# Substitutions in a minibinder against the Bacillota arginine repressor

This site on the arginine repressor from Bacillota posed a problem of mixed chemistry. Its nonpolar side chains lie among lysines, arginines and carboxylates, and a binder must cover the former without stripping the latter of water or polar partners.

Target sequence: MKAKRHAKILELIESYAIDTQEELQNRLQECGFKVTQATVSRDIKELRLIKTQSPDGRYHYAVNAKEGTVDMSLKFHTIFTESVIKVDCAGHMVVVKCYTGLANAACAALDSIHWNGVVGTLAGDDTIFILMRNSENAEEFVAQLSQLLEK

Starting 87-residue minibinder: SDDNPTQFAYVLRQEVRLFIKDEAEVLELARDVLERIKTDSRLGRALSNFIVALLFGGDDDELLDRRNAEFRVLLRDAIAELRRARQ

Backbone model:
């Protein structure tokens, strides 16, 4: 189902200069796919579609020739760096301070990757607590996360 | 060099394009919204919830649709306020 929809999207953007999600959704529906704009948004992100400019100045969706597949580490890195203000630890507990409302995204990104020594996480609106098995694990994790924030 | 936009920036541009046709204005508004979510927790939480459903929610289309609709209500209002402040 998803694979067939993705293949059709790639066919449609090669056949037509599609410049809006609404137009892509409408063309998919004409092909018999029952899709919402939210589903189309997910497909655009998963397929790494970009808007590129034609010689006549108009924009349209195209495949990003530089990238083949989405890397989960890249998704984590980009979400984390936009959500997080600082990281610290006390004993076994790692504390991640985020912009208010963004801790949920940062925590979901953290949870998508296996991290050695993580016992559990809890996210509020602006703070994530990460319980580590010991204080050495906590210090190592802070060092890892801090490196992500430097670049 | 690394020219890829952040996940928040990429998602915001796609969503703003639903309301704004001029690409230069889309980029400006998406940037303004990105700064606004740092101080507007209602908008930021709605975006965060939508992004979580989008990237990590699996195939749960109903959750995705609900989080997207909740976000778009707040986004539309934020866009209107930001555009009005420029006049």

All structures and effects were computed, and none was measured by experiment. Each mutant was compared with the parent sequence, the best design up to that point. The first parent had no reliably modelled binding mode. Residues belong to the binder unless assigned to the target.

## Mutant 1: Ile52 and Thr61

Versus the parent sequence, isoleucine in place of Val52 with threonine in place of Asp61 was predicted to bind worse. These enlarged a helix 3 side chain and removed a helix 4 charge, but neither complex was defined well enough to explain the loss.

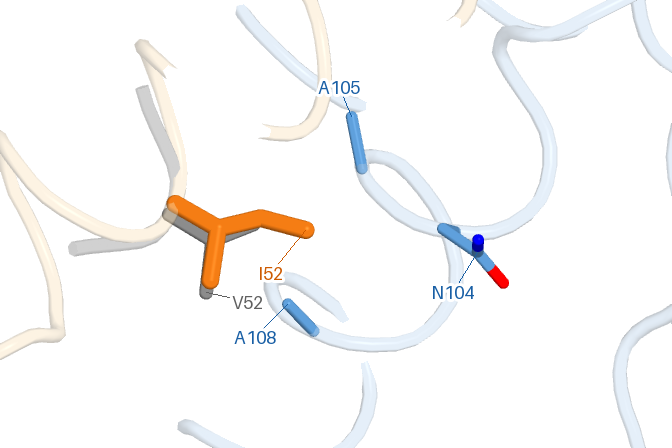
Isoleucine (orange) in place of Val52 (gray), with target Asn104, Ala105 and Ala108 (blue). The close-ups each come from a single predicted structure, whose polar contacts are dashed; some don't hold up in repeat predictions, and the text doesn't count them.

## Mutant 2: His45 and Leu72

With histidine in place of Arg45 and leucine in place of Arg72, predicted binding weakened. Helices 3 and 4 each lost a positive charge, though the uncertain placement left any partners unknown.

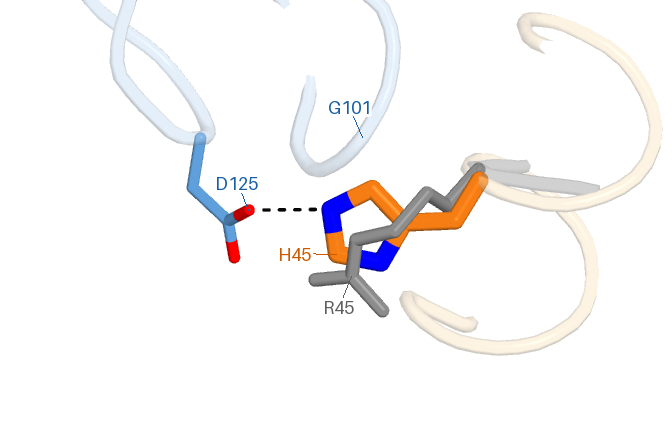
Histidine in place of Arg45, the parent overlaid on the mutant's pose, with target Gly101 and Asp125.

## Mutant 3: Asp34 and Asn41

Aspartate in place of Leu34 and asparagine in place of Ser41 were evaluated together and hurt computed binding. No dependable contacts emerged. Aspartate is a poor helix former and may have unsettled helix 2.

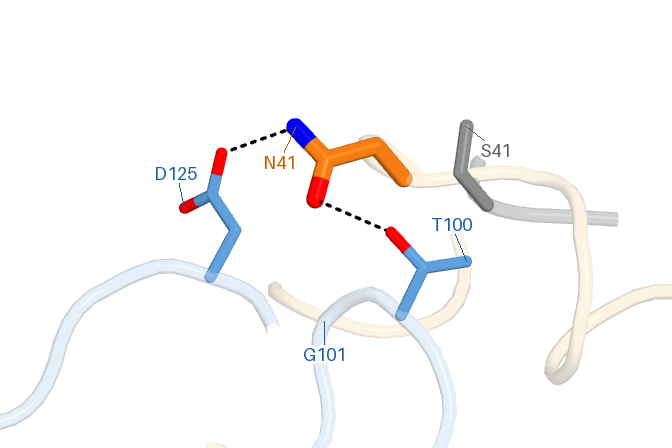
Asparagine in place of Ser41, with target Thr100, Gly101 and Asp125.

## Mutant 4: Met54 and Glu61

Methionine in place of Leu54 with glutamate in place of Asp61 had essentially no predicted effect. Both preserved the chemical character of their helical positions, and the binding mode stayed unresolved.

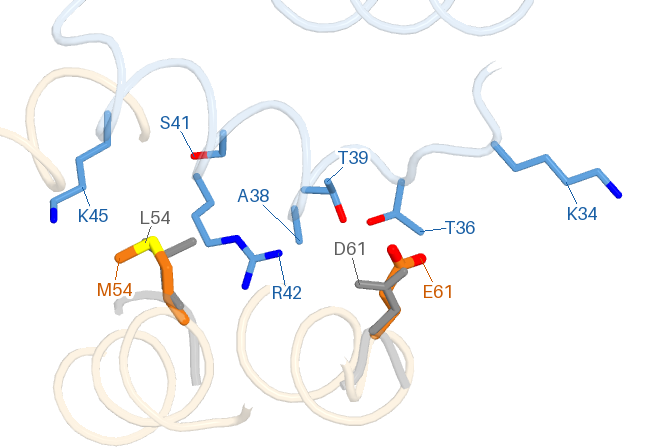
Methionine in place of Leu54 and glutamate in place of Asp61, with target residues including Ala38, Arg42 and Lys45.

## Mutant 5: Thr48 and Ser49

Against the parent, threonine in place of Ser48 with serine in place of Asn49 was expected to bind worse. Both helix 3 positions stayed polar, and no trustworthy interface was available to suggest a cause.

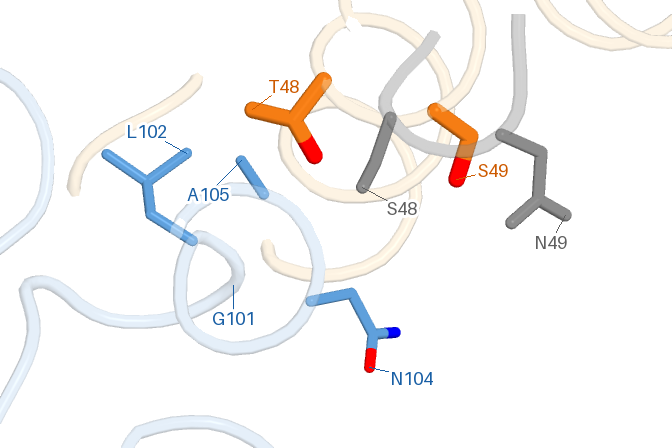
Threonine in place of Ser48 and serine in place of Asn49, with target Gly101, Leu102, Asn104 and Ala105.

## Mutant 6: Leu52 and Tyr65

Introducing leucine in place of Val52 and tyrosine in place of Asp65 weakened modelled binding. Like mutant 1, this enlarged residue 52, but the accompanying substitutions and uncertain geometry made crowding only a guess. The starting design remained the parent.

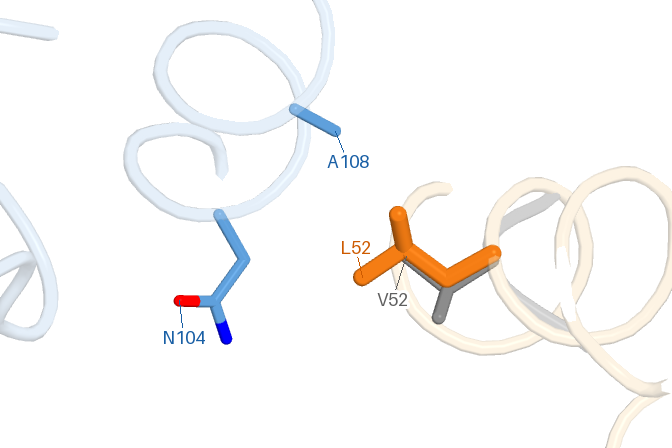
Leucine in place of Val52, the parent overlaid on the mutant's pose, with target Asn104 and Ala108.

## Mutant 7: Ser7 and Asn55

Serine in place of Gln7 and asparagine in place of Leu55 greatly helped predicted binding. The complex now had a defined geometry. Asn55, on helix 3, hydrogen-bonded to target Lys45, made a backbone hydrogen bond with target Lys75, and lay against target Lys75 and Ile79. Loop residue Ser7 only grazed target Thr78 and Glu82.

An amide plausibly suited these lysine-rich surroundings better than leucine, although shortening residue 7 could also have made room. Neither substitution was tested alone, and both entered the parent sequence.

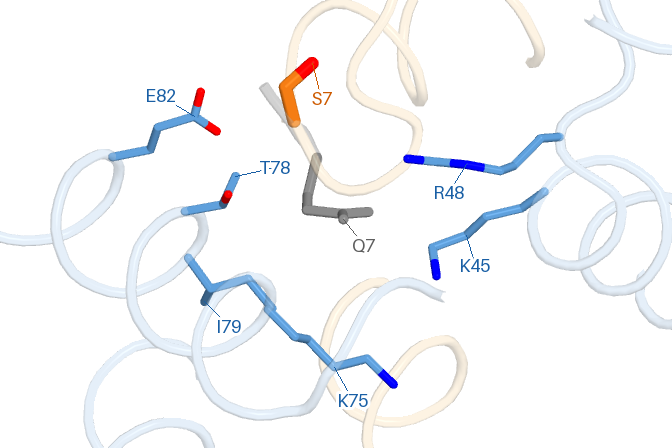
Serine in place of Gln7, with target residues including Thr78, Ile79 and Glu82.

## Mutant 8: Tyr6 and Asp55

Tyrosine in place of Thr6 with aspartate in place of Asn55 was computed to be neutral. Loop residue 6 exchanged target Ile79 for Leu74, and Asp55 turned the hydrogen bond with target Lys45 into a salt bridge. Asn4 and Pro5 gained contacts while Ile51 lost target Ile79, so gains and losses may have cancelled. The parent was kept.

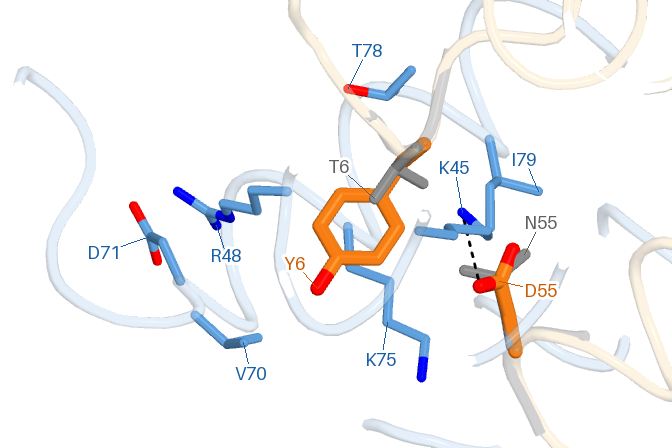
Tyrosine in place of Thr6 and aspartate in place of Asn55, with target residues including Lys45, Lys75 and Thr78.

## Mutant 9: Asn8 and Leu51

Relative to the parent, asparagine in place of Phe8 with leucine in place of Ile51 was predicted to bind far worse. Phe8 had rested against target Glu82 and shared a backbone hydrogen bond with it, while Ile51 had covered target Ile79. The mutant could no longer be placed reliably, suggesting that at least one of these side chains supported the interface or the fold.

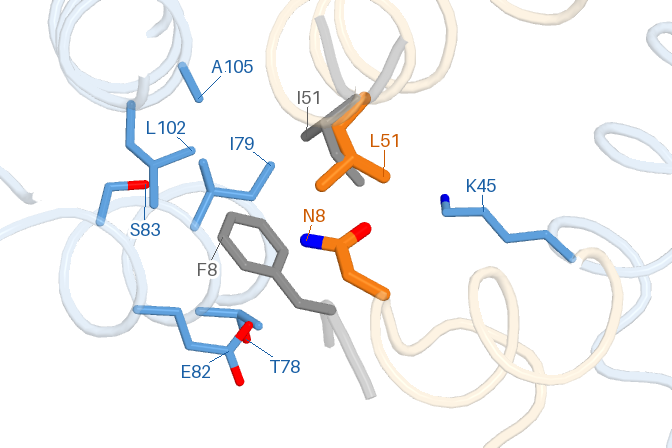
Asparagine in place of Phe8 and leucine in place of Ile51, overlaid on the parent's pose, with target residues including Ile79 and Glu82.

## Mutant 10: Trp6 and Val10

With tryptophan in place of Thr6 and valine in place of Tyr10, modelled binding stayed about the same. The indole reached target Arg48, Asp71 and Leu74 but left Ile79. Valine lost tyrosine's hydrogen bond to the backbone of target Leu49, perhaps offsetting the wider coverage. Neither was retained.

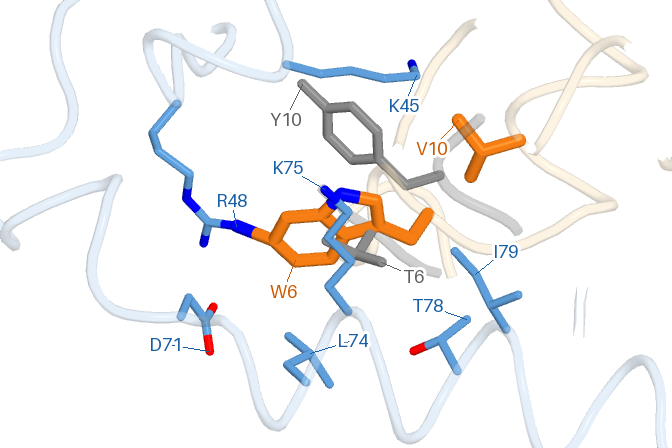
Tryptophan in place of Thr6 and valine in place of Tyr10, with target residues including Arg48, Asp71 and Leu74.

## Mutant 11: Tyr6 and Phe47

Tyrosine in place of Thr6 and phenylalanine in place of Leu47 helped computed binding. Thr6 had contacted target Lys75, Thr78 and Ile79, whereas the ring spread over target Leu74, Lys75 and Thr78. On helix 3, Leu47 had lacked a stable partner. Phe47 brushed target Leu102, against which Ile37 now also settled.

Tyr6 had brought no net gain in mutant 8, which pointed toward Phe47, perhaps acting through local repacking. Asp55 confounded that comparison, however. Both substitutions were carried forward.

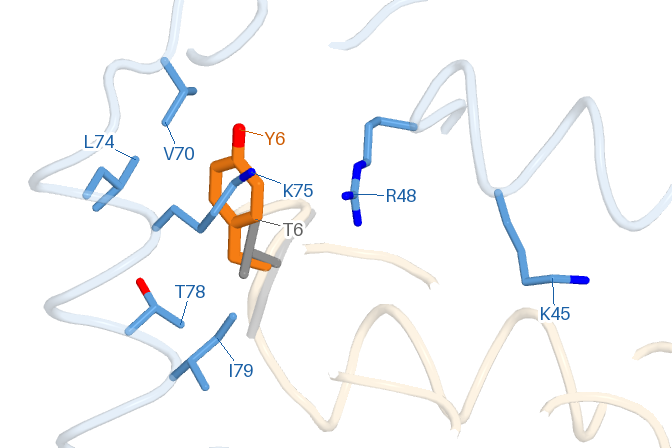
Tyrosine in place of Thr6, with target residues including Leu74, Lys75 and Thr78.

## Mutant 12: Ile4 and Arg5

Isoleucine in place of Asn4 with arginine in place of Pro5 was predicted to be unfavorable. Residue 4 lost its hydrogen bond to target Thr78. Pro5 had only skimmed target Arg48, whereas Arg5 gained packing and a backbone hydrogen bond with target Lys45. The lost bond, a looser loop or neighboring positive charges may have outweighed that gain.

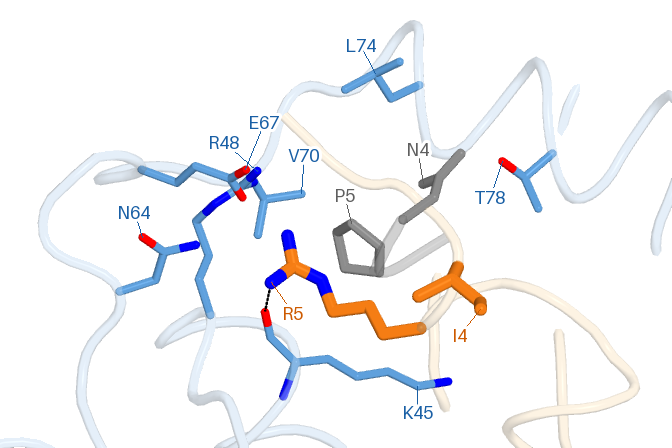
Isoleucine in place of Asn4 and arginine in place of Pro5, with target residues including Lys45, Arg48 and Thr78.

## Mutant 13: Phe10 and Glu21

Versus the parent, phenylalanine in place of Tyr10 with glutamate in place of Lys21 was expected to bind about equally well. The hydrogen bond to target Leu49 and a glancing contact with target Glu22 disappeared. The binder shifted, and Leu64 left target Arg42. These contacts seemed dispensable, but the parent was kept.

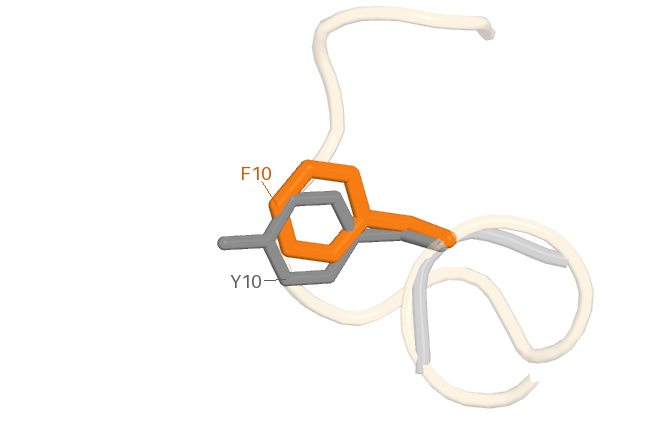
Phenylalanine in place of Tyr10, the parent overlaid on the mutant's pose, with no target residue near enough to draw.

## Mutant 14: Pro23 and Ala68

Introducing proline in place of Glu23 and alanine in place of Asn68 left predicted binding about the same. Residue 23 lost its salt bridge to target Lys51 and its contact with target Tyr59, while residue 68 remained unengaged. The binder shifted again, and the contacts did not explain why the losses were tolerated.

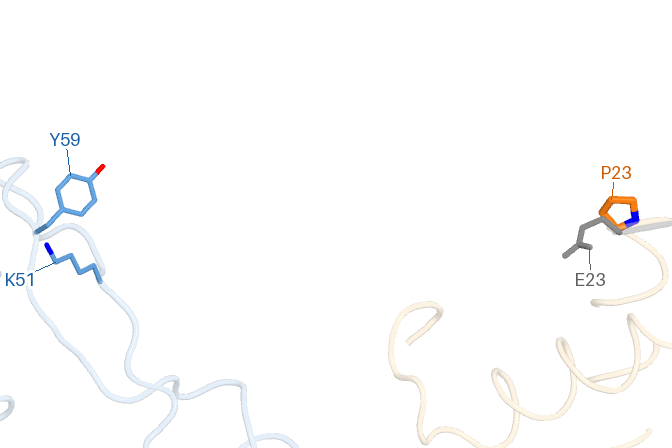
Proline in place of Glu23, with target Lys51 and Tyr59.

## Mutant 15: His8 and Gln45

Histidine in place of Phe8 and glutamine in place of Arg45 hurt modelled binding. His8 preserved the contacts with target Glu82. Gln45 still met target Gly101, but the salt bridge to target Asp125 became a hydrogen bond. Losing that charge pair was a plausible cause, although histidine's greater polarity could also have contributed.

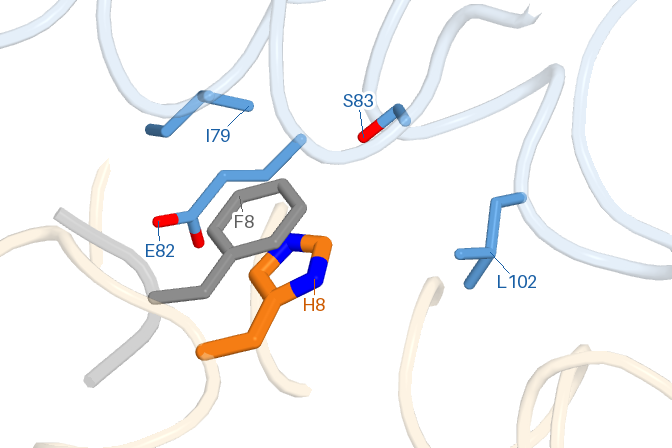
Histidine in place of Phe8, with target Ile79, Glu82, Ser83 and Leu102.

## Mutant 16: Tyr41 and Thr68

Tyrosine in place of Ser41 with threonine in place of Asn68 had no clear computed effect. Residue 41 left target Thr100 for Gly101 and Asp125, hydrogen-bonding to the latter, and Thr68 grazed target Ala38. The new contacts apparently did no more than replace the old.

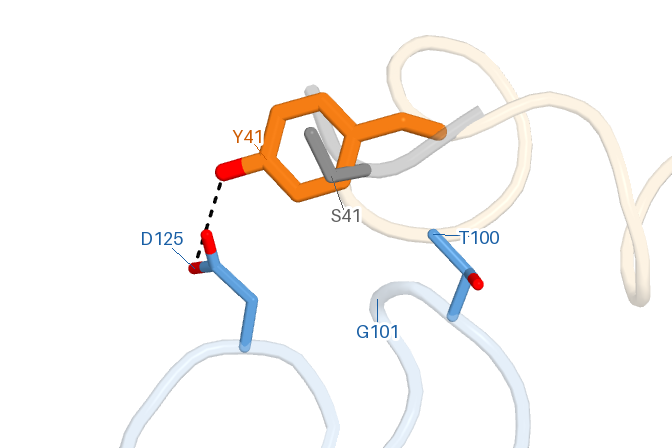
Tyrosine in place of Ser41, with target Thr100, Gly101 and Asp125.

## Mutant 17: Glu3 and Phe64

Glutamate in place of Asp3 with phenylalanine in place of Leu64 was predicted to bind about as well as the parent. Residue 3 stayed at the fringe. The binder shifted, and residue 64 moved from target Arg42 to Lys51 and Tyr59, seemingly an even trade.

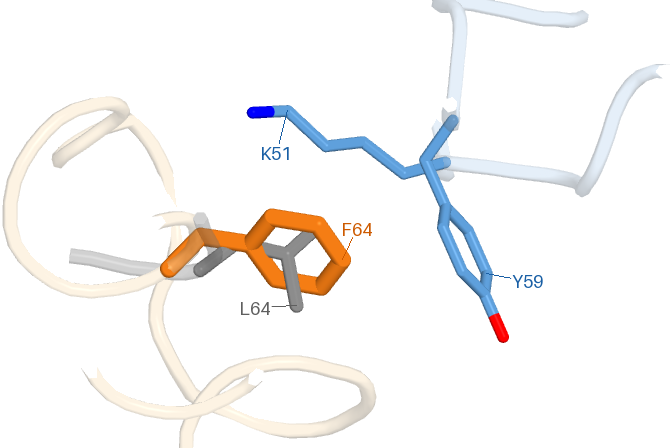
Phenylalanine in place of Leu64, the parent overlaid on the mutant's pose, with target Lys51 and Tyr59.

## Mutant 18: Leu68 and Glu72

With leucine in place of Asn68 and glutamate in place of Arg72, expected binding stayed about the same. Neither helix 4 position engaged the target consistently before or after, which probably explained why even a charge reversal was tolerated.

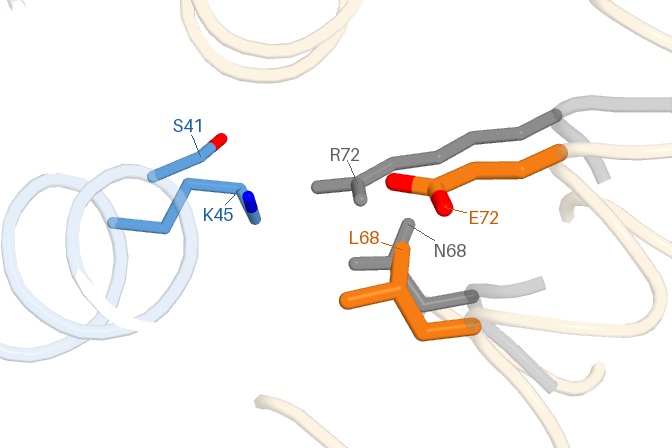
Leucine in place of Asn68 and glutamate in place of Arg72, with target Ser41 and Lys45.

## The final design and what the predictions favored

Mutant 11 was best overall and was predicted to bind far better than the start. It carried Tyr6, Ser7, Phe47 and Asn55.

Final sequence: SDDNPYSFAYVLRQEVRLFIKDEAEVLELARDVLERIKTDSRLGRAFSNFIVALNFGGDDDELLDRRNAEFRVLLRDAIAELRRARQ

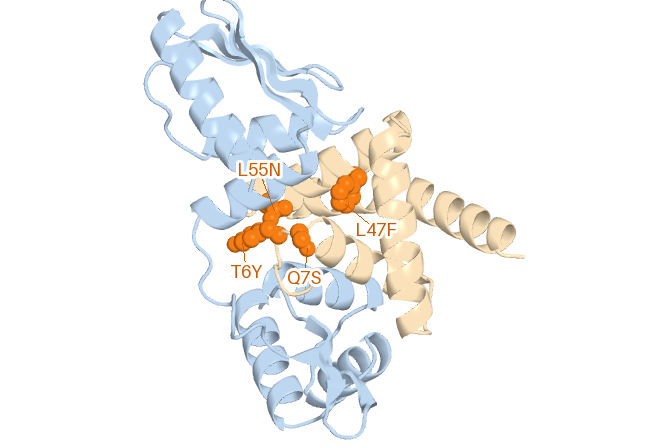
The final complex, target pale blue and binder pale orange, with side chains that differ from the start as orange spheres.

The predictions favored a largely nonpolar helix 3 face with polar groups at specific points. Ile51 met target Ile79, Val52 covered target Asn104, Ala105 and Ala108, and Phe56, never varied, spanned target Lys75, Ile79, Ala108, Ala109 and Ser112. Small Ser48 hydrogen-bonded to the target backbone at Gly101 and Ala105, and positive Arg45 paired with target Asp125. Position 55, beside target Lys75, accepted asparagine or aspartate.

Around that face, the favored design placed aromatic Tyr6 on target Leu74, Lys75 and Thr78, and Phe8 on target Glu82. The amide of Asn4 met target Thr78, while nonpolar Ile37 and Phe47 lay by target Leu102. Positions 10, 23, 64 and 68 tolerated change without predicted gain.

Because substitutions came in pairs, the warnings remained tentative. The predictions argued against polar replacements for Phe8, losing the charge at 45, enlarging residues 48 or 52, leucine at 51 or 55, aspartate at 34, and replacing Asn4 and Pro5 together.